# Side-chain swaps in a nanobody modelled against a DUF1476 protein

The target was a bacterial DUF1476 domain-containing protein.

Target sequence: MSSFNDRKDAFENKFAHDEGLRFRVEARTCKLFGLWVAEQLGLNGADATTYAGEVVAANLEEAGFDDVKRKVRPDIDAKGLDISDHMLDTMLDQFAQTAKEQIMAE

Starting nanobody, numbered sequentially along the chain: QLQLVESGGGLVQAGGSMRLSCAASGFISDFLVGWHRQAPGKQRELVAKILKGATSYDDSVKGRFTISRDNTKNTVYLQMNSLKVEDTAVYYCAALDIESLGVTQYWGQGTQVTVSS

All structures and binding effects described here were predicted by computation, and none was measured.

1. Nanobody Gly34, which grazed target Phe23, was changed to Asn, and Leu101, whose backbone hydrogen-bonded to target Arg28, to Val. Predicted affinity fell sharply, leaving the starting nanobody as the baseline. No reliable complex could be modelled. Asn34 may have lacked room beside target Phe23, although neither swap was tested alone.

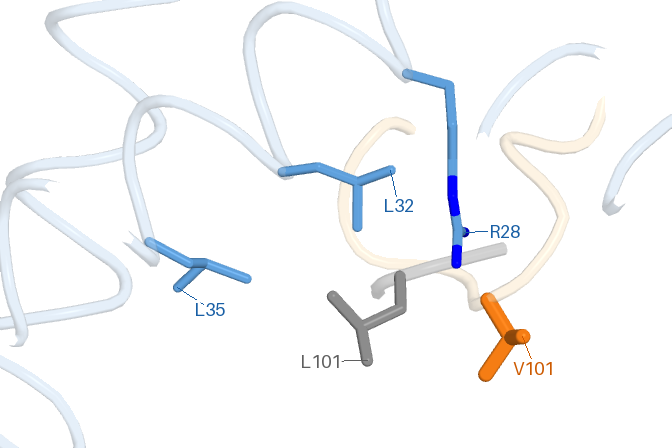
Leu101 to Val near target Arg28, Leu32 and Leu35, with the old side chain gray, the new one orange and target residues blue. Throughout, dashed lines are the polar contacts of just the one model drawn; a bond that most other predictions lack is treated as absent in the text.

2. The CDR3 loop received Gly102 to Asp and Thr104 to Pro. The glycine backbone had bonded to target Arg28, while the threonine only brushed target Arg24. Computed binding went up, and this design became the baseline. The Asp102 backbone bonded to both arginines, despite the like charge of target Glu106 nearby. Proline may have steadied the loop, or the acid may have suited its basic neighbors.

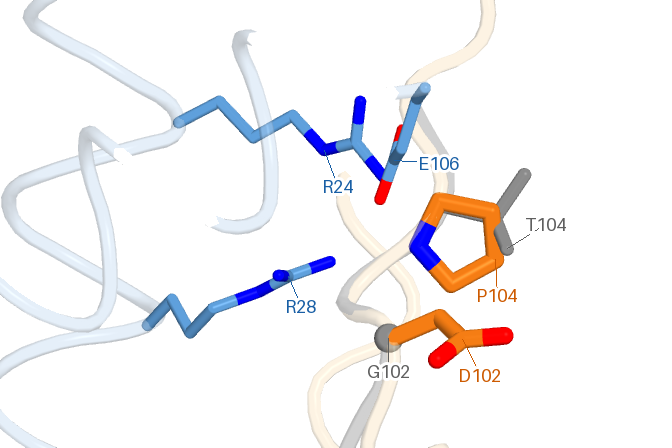
Gly102 to Asp and Thr104 to Pro, with target Arg24, Arg28 and Glu106.

3. Glu99 to Ala was paired with Asp102 to Gly. The Glu99 backbone had bonded to target Lys31, and that of Asp102 to target Arg24 and Arg28. The pair was computed to be unfavorable and was dropped. These bonds all disappeared, although nanobody Ile98 and Leu101 settled against Lys31, suggesting that the loop had shifted.

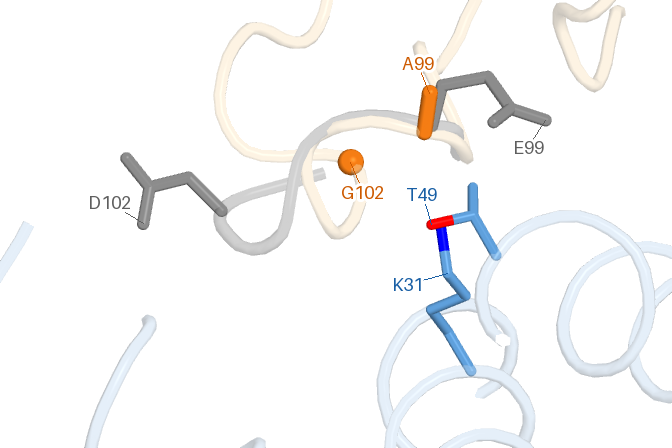
Glu99 to Ala and Asp102 to Gly near target Lys31 and Thr49, with the old binder superposed on the new pose.

4. This design combined Ile50 to Met, Glu99 to Tyr and Gln105 to Val. Ile50 had skimmed target Leu60, Glu99 had bonded to target Lys31, and Gln105 had bonded to the target Gly20 backbone while resting on Arg24. Predicted affinity dropped steeply, and the baseline stood. Tyr99 reached target Thr49 and Gly53, but the Gly20 bond, which a valine side chain cannot make, was lost. So were hydrogen bonds to target Glu19 and Arg24, probably outweighing the added packing.

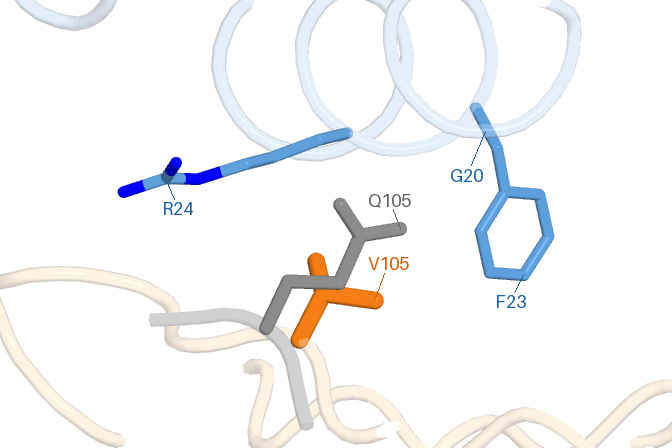
Gln105 to Val beside target Gly20, Phe23 and Arg24.

5. Nanobody Thr55, in marginal contact with target Leu60, became Ser, and Val103, which bonded to target Arg24 and lay against Arg28, became Ile. The swaps were predicted to impair binding and were not kept. Ile103 retained both contacts and added target Lys31, while nanobody Leu46 lost its packing against target Glu19. These small changes did not clearly explain the result.

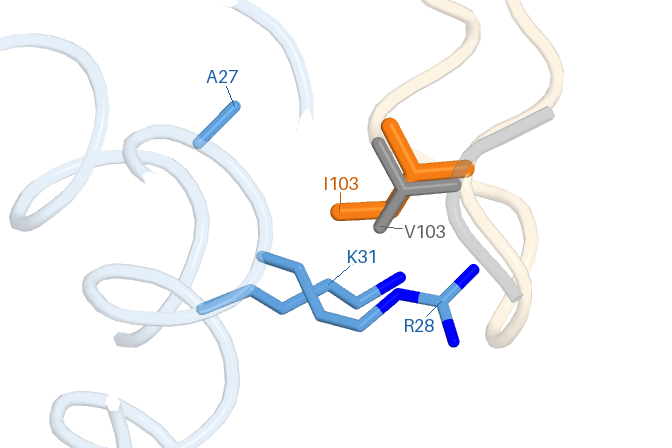
Val103 to Ile among target Ala27, Arg28 and Lys31.

6. Glu99 to Tyr accompanied Val103 to Lys. The old residues had made backbone bonds to target Lys31 and Arg24, respectively, and the valine had also leaned on Arg28. Computed binding went far down, and both swaps were discarded. Tyr99 met target Thr49, but Lys103 scarcely reached either arginine. Positive charge probably suited this basic patch poorly, though the tyrosine, shared with design 4, may also have displaced the loop.

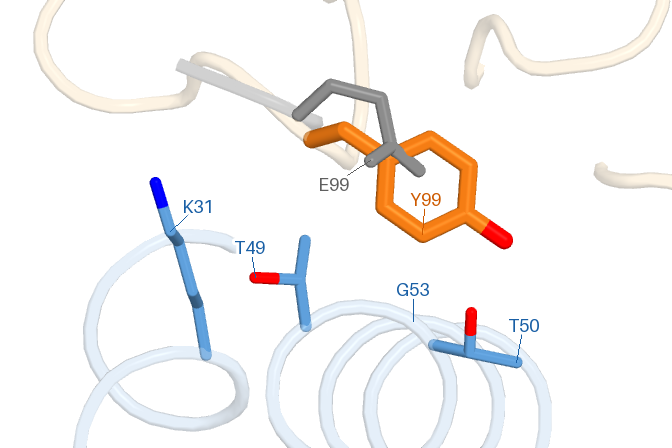
Glu99 to Tyr with target Lys31, Thr49, Thr50 and Gly53.

7. The swaps were Val33 to Leu in CDR1 and Lys49 to Val in CDR2. Val33 had grazed target Phe23, whereas Lys49 had lain against target Phe23 and Leu60 and formed a salt bridge with Glu26. The pair was computed to be strongly unfavorable and was set aside. No dependable pose emerged. Valine lacks lysine's reach and charge, and the larger Leu33 may have disturbed the nanobody's own packing.

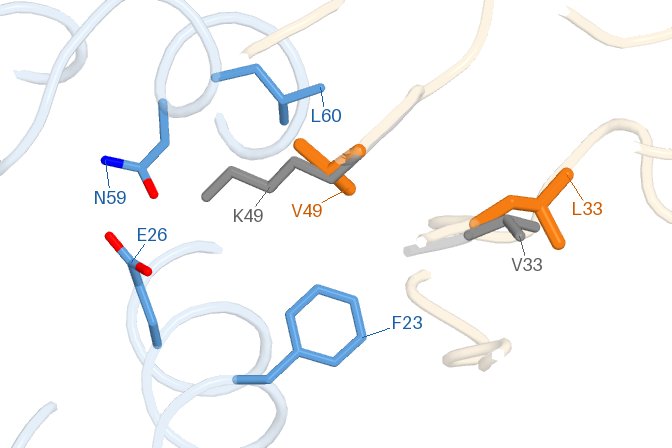
Lys49 to Val and Val33 to Leu, superposed on the earlier pose, near target Phe23, Glu26 and Leu60.

8. Nanobody Asp102, backbone-bonded to target Arg24 and Arg28, became Asn, and Pro104, lightly touching Arg24, reverted to Thr. Predicted affinity fell, so design 2 remained the baseline. Asn102 kept the Arg24 bond and contacted target Glu106 but lost the Arg28 bond. Removing either the charge or the proline's rigidity could have been responsible.

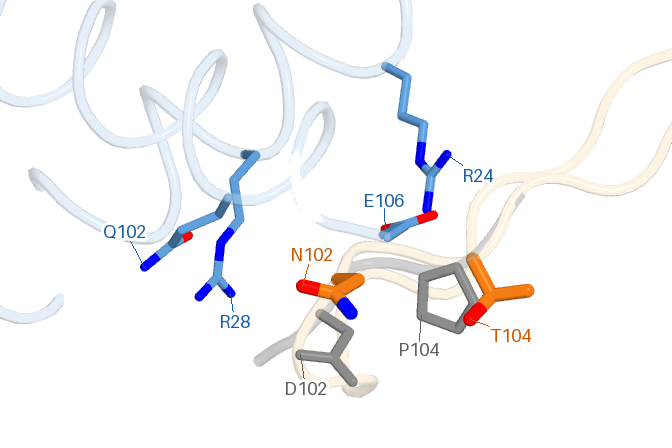
Asp102 to Asn and Pro104 to Thr, with target Arg24, Arg28 and Glu106.

9. Ala54 to Val was combined with Asp102 to Gly. Ala54 had sat against target Ala57 and Leu60, and Asp102 had bonded to target Arg24 and Arg28. Computed binding went down, and the baseline was unchanged. Val54 found no new partners, and backbone bonds from nanobody positions 99 and 102 were lost, a plausible cost also seen in design 3.

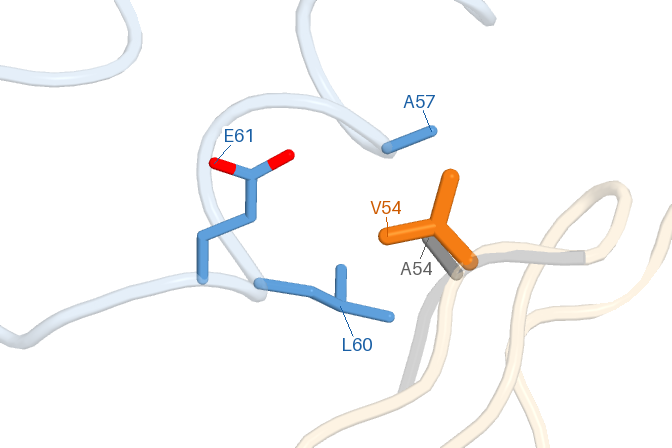
Ala54 to Val beside target Ala57, Leu60 and Glu61.

10. Glu99 to Ser and Asp102 to Gly replaced residues whose backbones had bonded to target Lys31 and to Arg24 and Arg28, respectively. Predicted affinity rose, making this the baseline. All these bonds survived, and nanobody Val103 gained contact with Lys31. The design differed from design 3 only in having Ser rather than Ala at position 99, so the small polar side chain may have helped preserve the loop's bonding geometry.

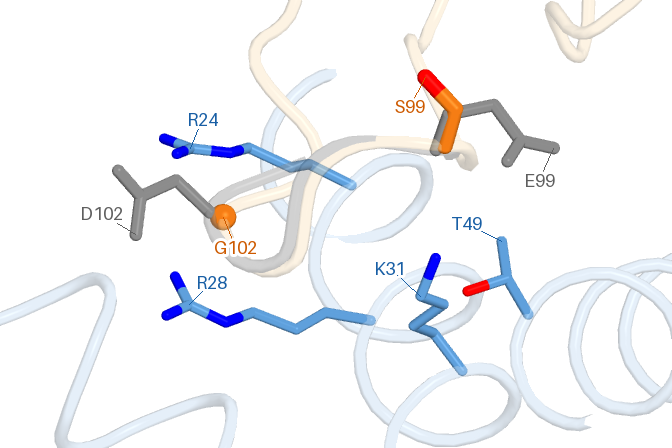
Glu99 to Ser and Asp102 to Gly, with target Arg24, Arg28, Lys31 and Thr49.

11. Leu51 to Phe, Ser56 to Gly and Leu101 to Thr came together. Leu51 had covered target Val56, Ala57 and Leu60, and Ser56 had touched Leu60 and bonded to its backbone. Leu101 had only skimmed target Arg28, Lys31, Leu32 and Leu35. The set was predicted to improve binding and became the baseline. Phe51 extended its packing to target Gly53, and the nanobody Ser100 backbone bonded to Lys31, although the Ser56 bond and the Lys49 salt bridge to target Glu26 were lost. The broad ring plausibly suited this nonpolar helix face, but its contribution was not isolated.

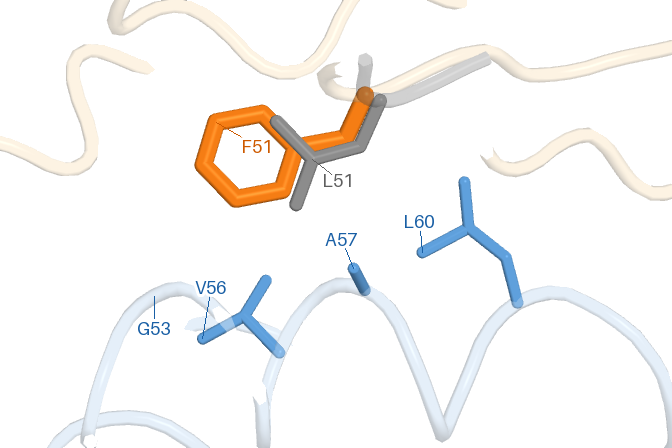
Leu51 to Phe against target Gly53, Val56, Ala57 and Leu60.

12. The nanobody received Leu32 to Asn, Gly56 to Leu and Leu96 to Phe. Both leucines had pressed on target Phe23, with Leu32 also meeting target Leu60 and Leu96 target Arg24; Gly56 had hardly touched Leu60. Predicted affinity fell far below the baseline, which was retained. No convincing complex was obtained. A polar amide in this hydrophobic cluster, crowding by the larger side chains, or both could explain the loss.

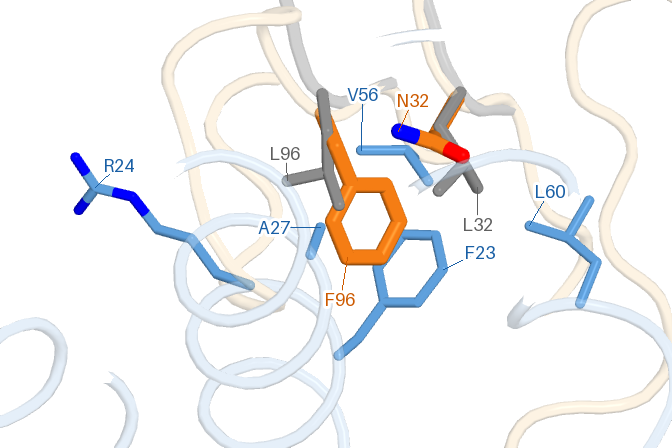
Leu32 to Asn and Leu96 to Phe, superposed on the earlier pose, near target Phe23, Arg24 and Leu60.

13. Val33 to Leu was paired with Thr101 to Met. The valine had brushed target Phe23, and the threonine target Arg28 and Lys31. Computed binding went down markedly, and neither swap was kept. Met101 made a backbone bond to Arg28 and lay along target Arg28, Lys31 and Leu32. However, nanobody His36 lost target Glu19, and nanobody Leu32 lost target Leu60. Leu33, shared with design 7, may have distorted the strand carrying these nanobody residues.

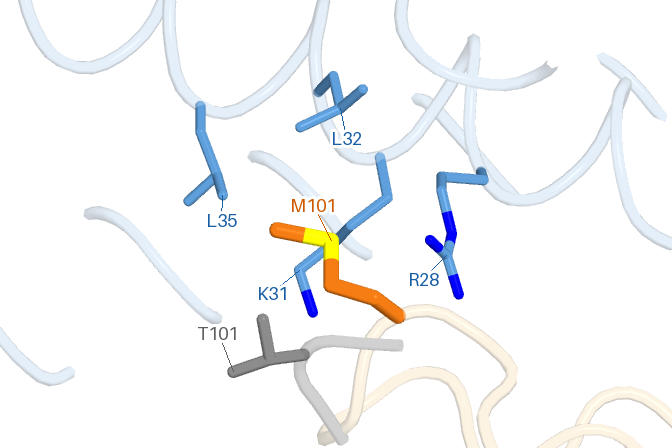
Thr101 to Met with target Arg28, Lys31, Leu32 and Leu35.

14. This design carried Thr55 to Ser, Ser100 to Gly and Gly102 to Ser. Thr55 had grazed target Leu60 and Glu61, while Ser100 had bonded to target Lys31, and Gly102 to target Arg24 and Arg28. Predicted affinity was essentially unchanged, and the baseline stayed. The bonds persisted, probably because they used the nanobody backbone and tolerated these small side chains.

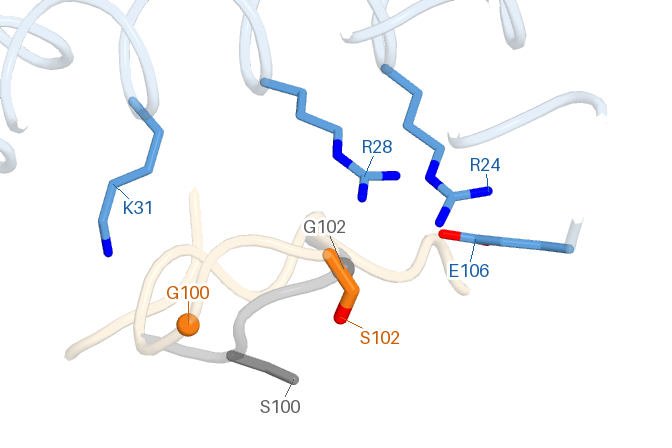
Ser100 to Gly and Gly102 to Ser near target Arg24, Arg28 and Lys31.

15. CDR3 received Leu96 to Ile, Thr101 to Ser and Gly102 to Gln. Leu96 had rested on target Phe23 and Arg24, Thr101 had skimmed target Arg28 and Lys31, and Gly102 had bonded to both arginines. The combination was computed to be unfavorable and was dropped. These contacts remained and Ile96 added target Ala27, so the contacts offered no explanation.

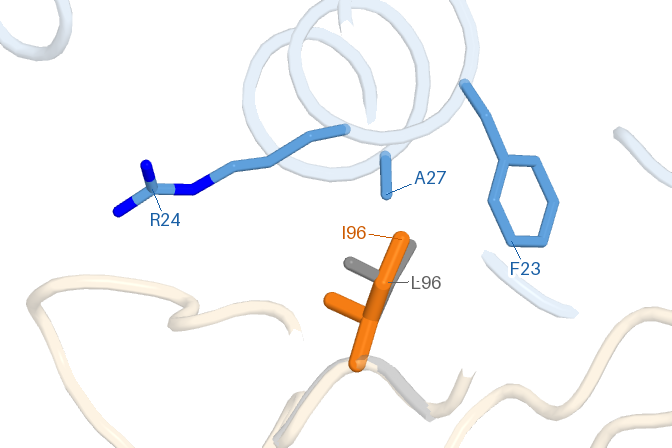
Leu96 to Ile beside target Phe23, Arg24 and Ala27.

16. Nanobody Ser99, by now only brushing target Lys31, became Ile, and Gln105, which bonded to target Gly20 and lay against Arg24, became Pro. The pair was predicted to impair binding severely and was not adopted. Ile99 gained a backbone bond to Lys31, but the Gly20 bond vanished. Nanobody Ser100 and Gly102 lost their respective bonds to Lys31 and Arg24, and Leu96 came away from target Phe23. Proline, which cannot donate a hydrogen bond, may have bent the base of the loop.

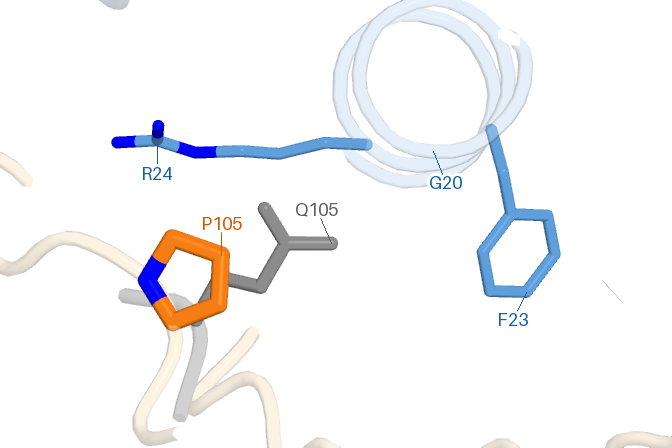
Gln105 to Pro with target Gly20, Phe23 and Arg24.

Design 11 was the best overall, with predicted binding far better than that of the starting nanobody. It carried Leu51 to Phe, Ser56 to Gly, Glu99 to Ser, Leu101 to Thr and Thr104 to Pro, position 102 having returned to Gly.

Final sequence: QLQLVESGGGLVQAGGSMRLSCAASGFISDFLVGWHRQAPGKQRELVAKIFKGATGYDDSVKGRFTISRDNTKNTVYLQMNSLKVEDTAVYYCAALDISSTGVPQYWGQGTQVTVSS

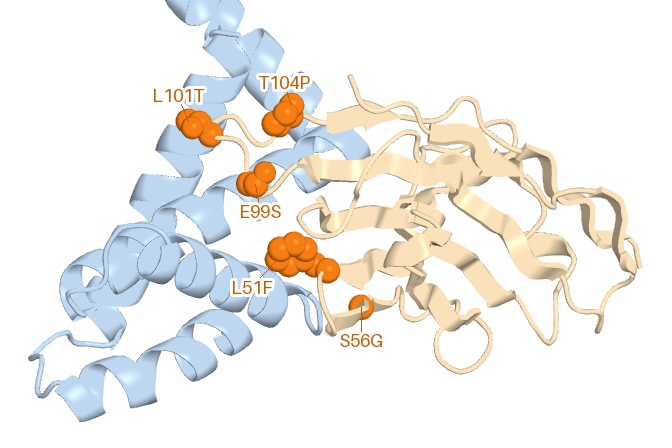
The final complex, with the target pale blue, the nanobody pale orange and side chains that differ from the start as orange spheres.

The predictions favored nonpolar cover for target Phe23, Val56, Ala57 and Leu60, supplied by nanobody Leu32, Leu46, Phe51, Ala54, Leu96, Ile98 and the long side chain of Lys49. Polar anchors came from nanobody His36 and Gln105, which bonded to target Glu19 and Gly20. The target's basic Arg24, Arg28 and Lys31 were held mainly by the CDR3 backbone, in a loop that fared best with Ser99, small residues at 100 to 102, Val103 and Pro104.

The predictions strongly disfavored designs that enlarged nanobody Val33 or Gly34, made Leu32 polar, replaced Lys49 or Gln105, or introduced Tyr99 or Lys103, although each of these swaps came with others. Added packing did not raise computed binding when the loop's hydrogen bonds to target Arg24 were lost along the way.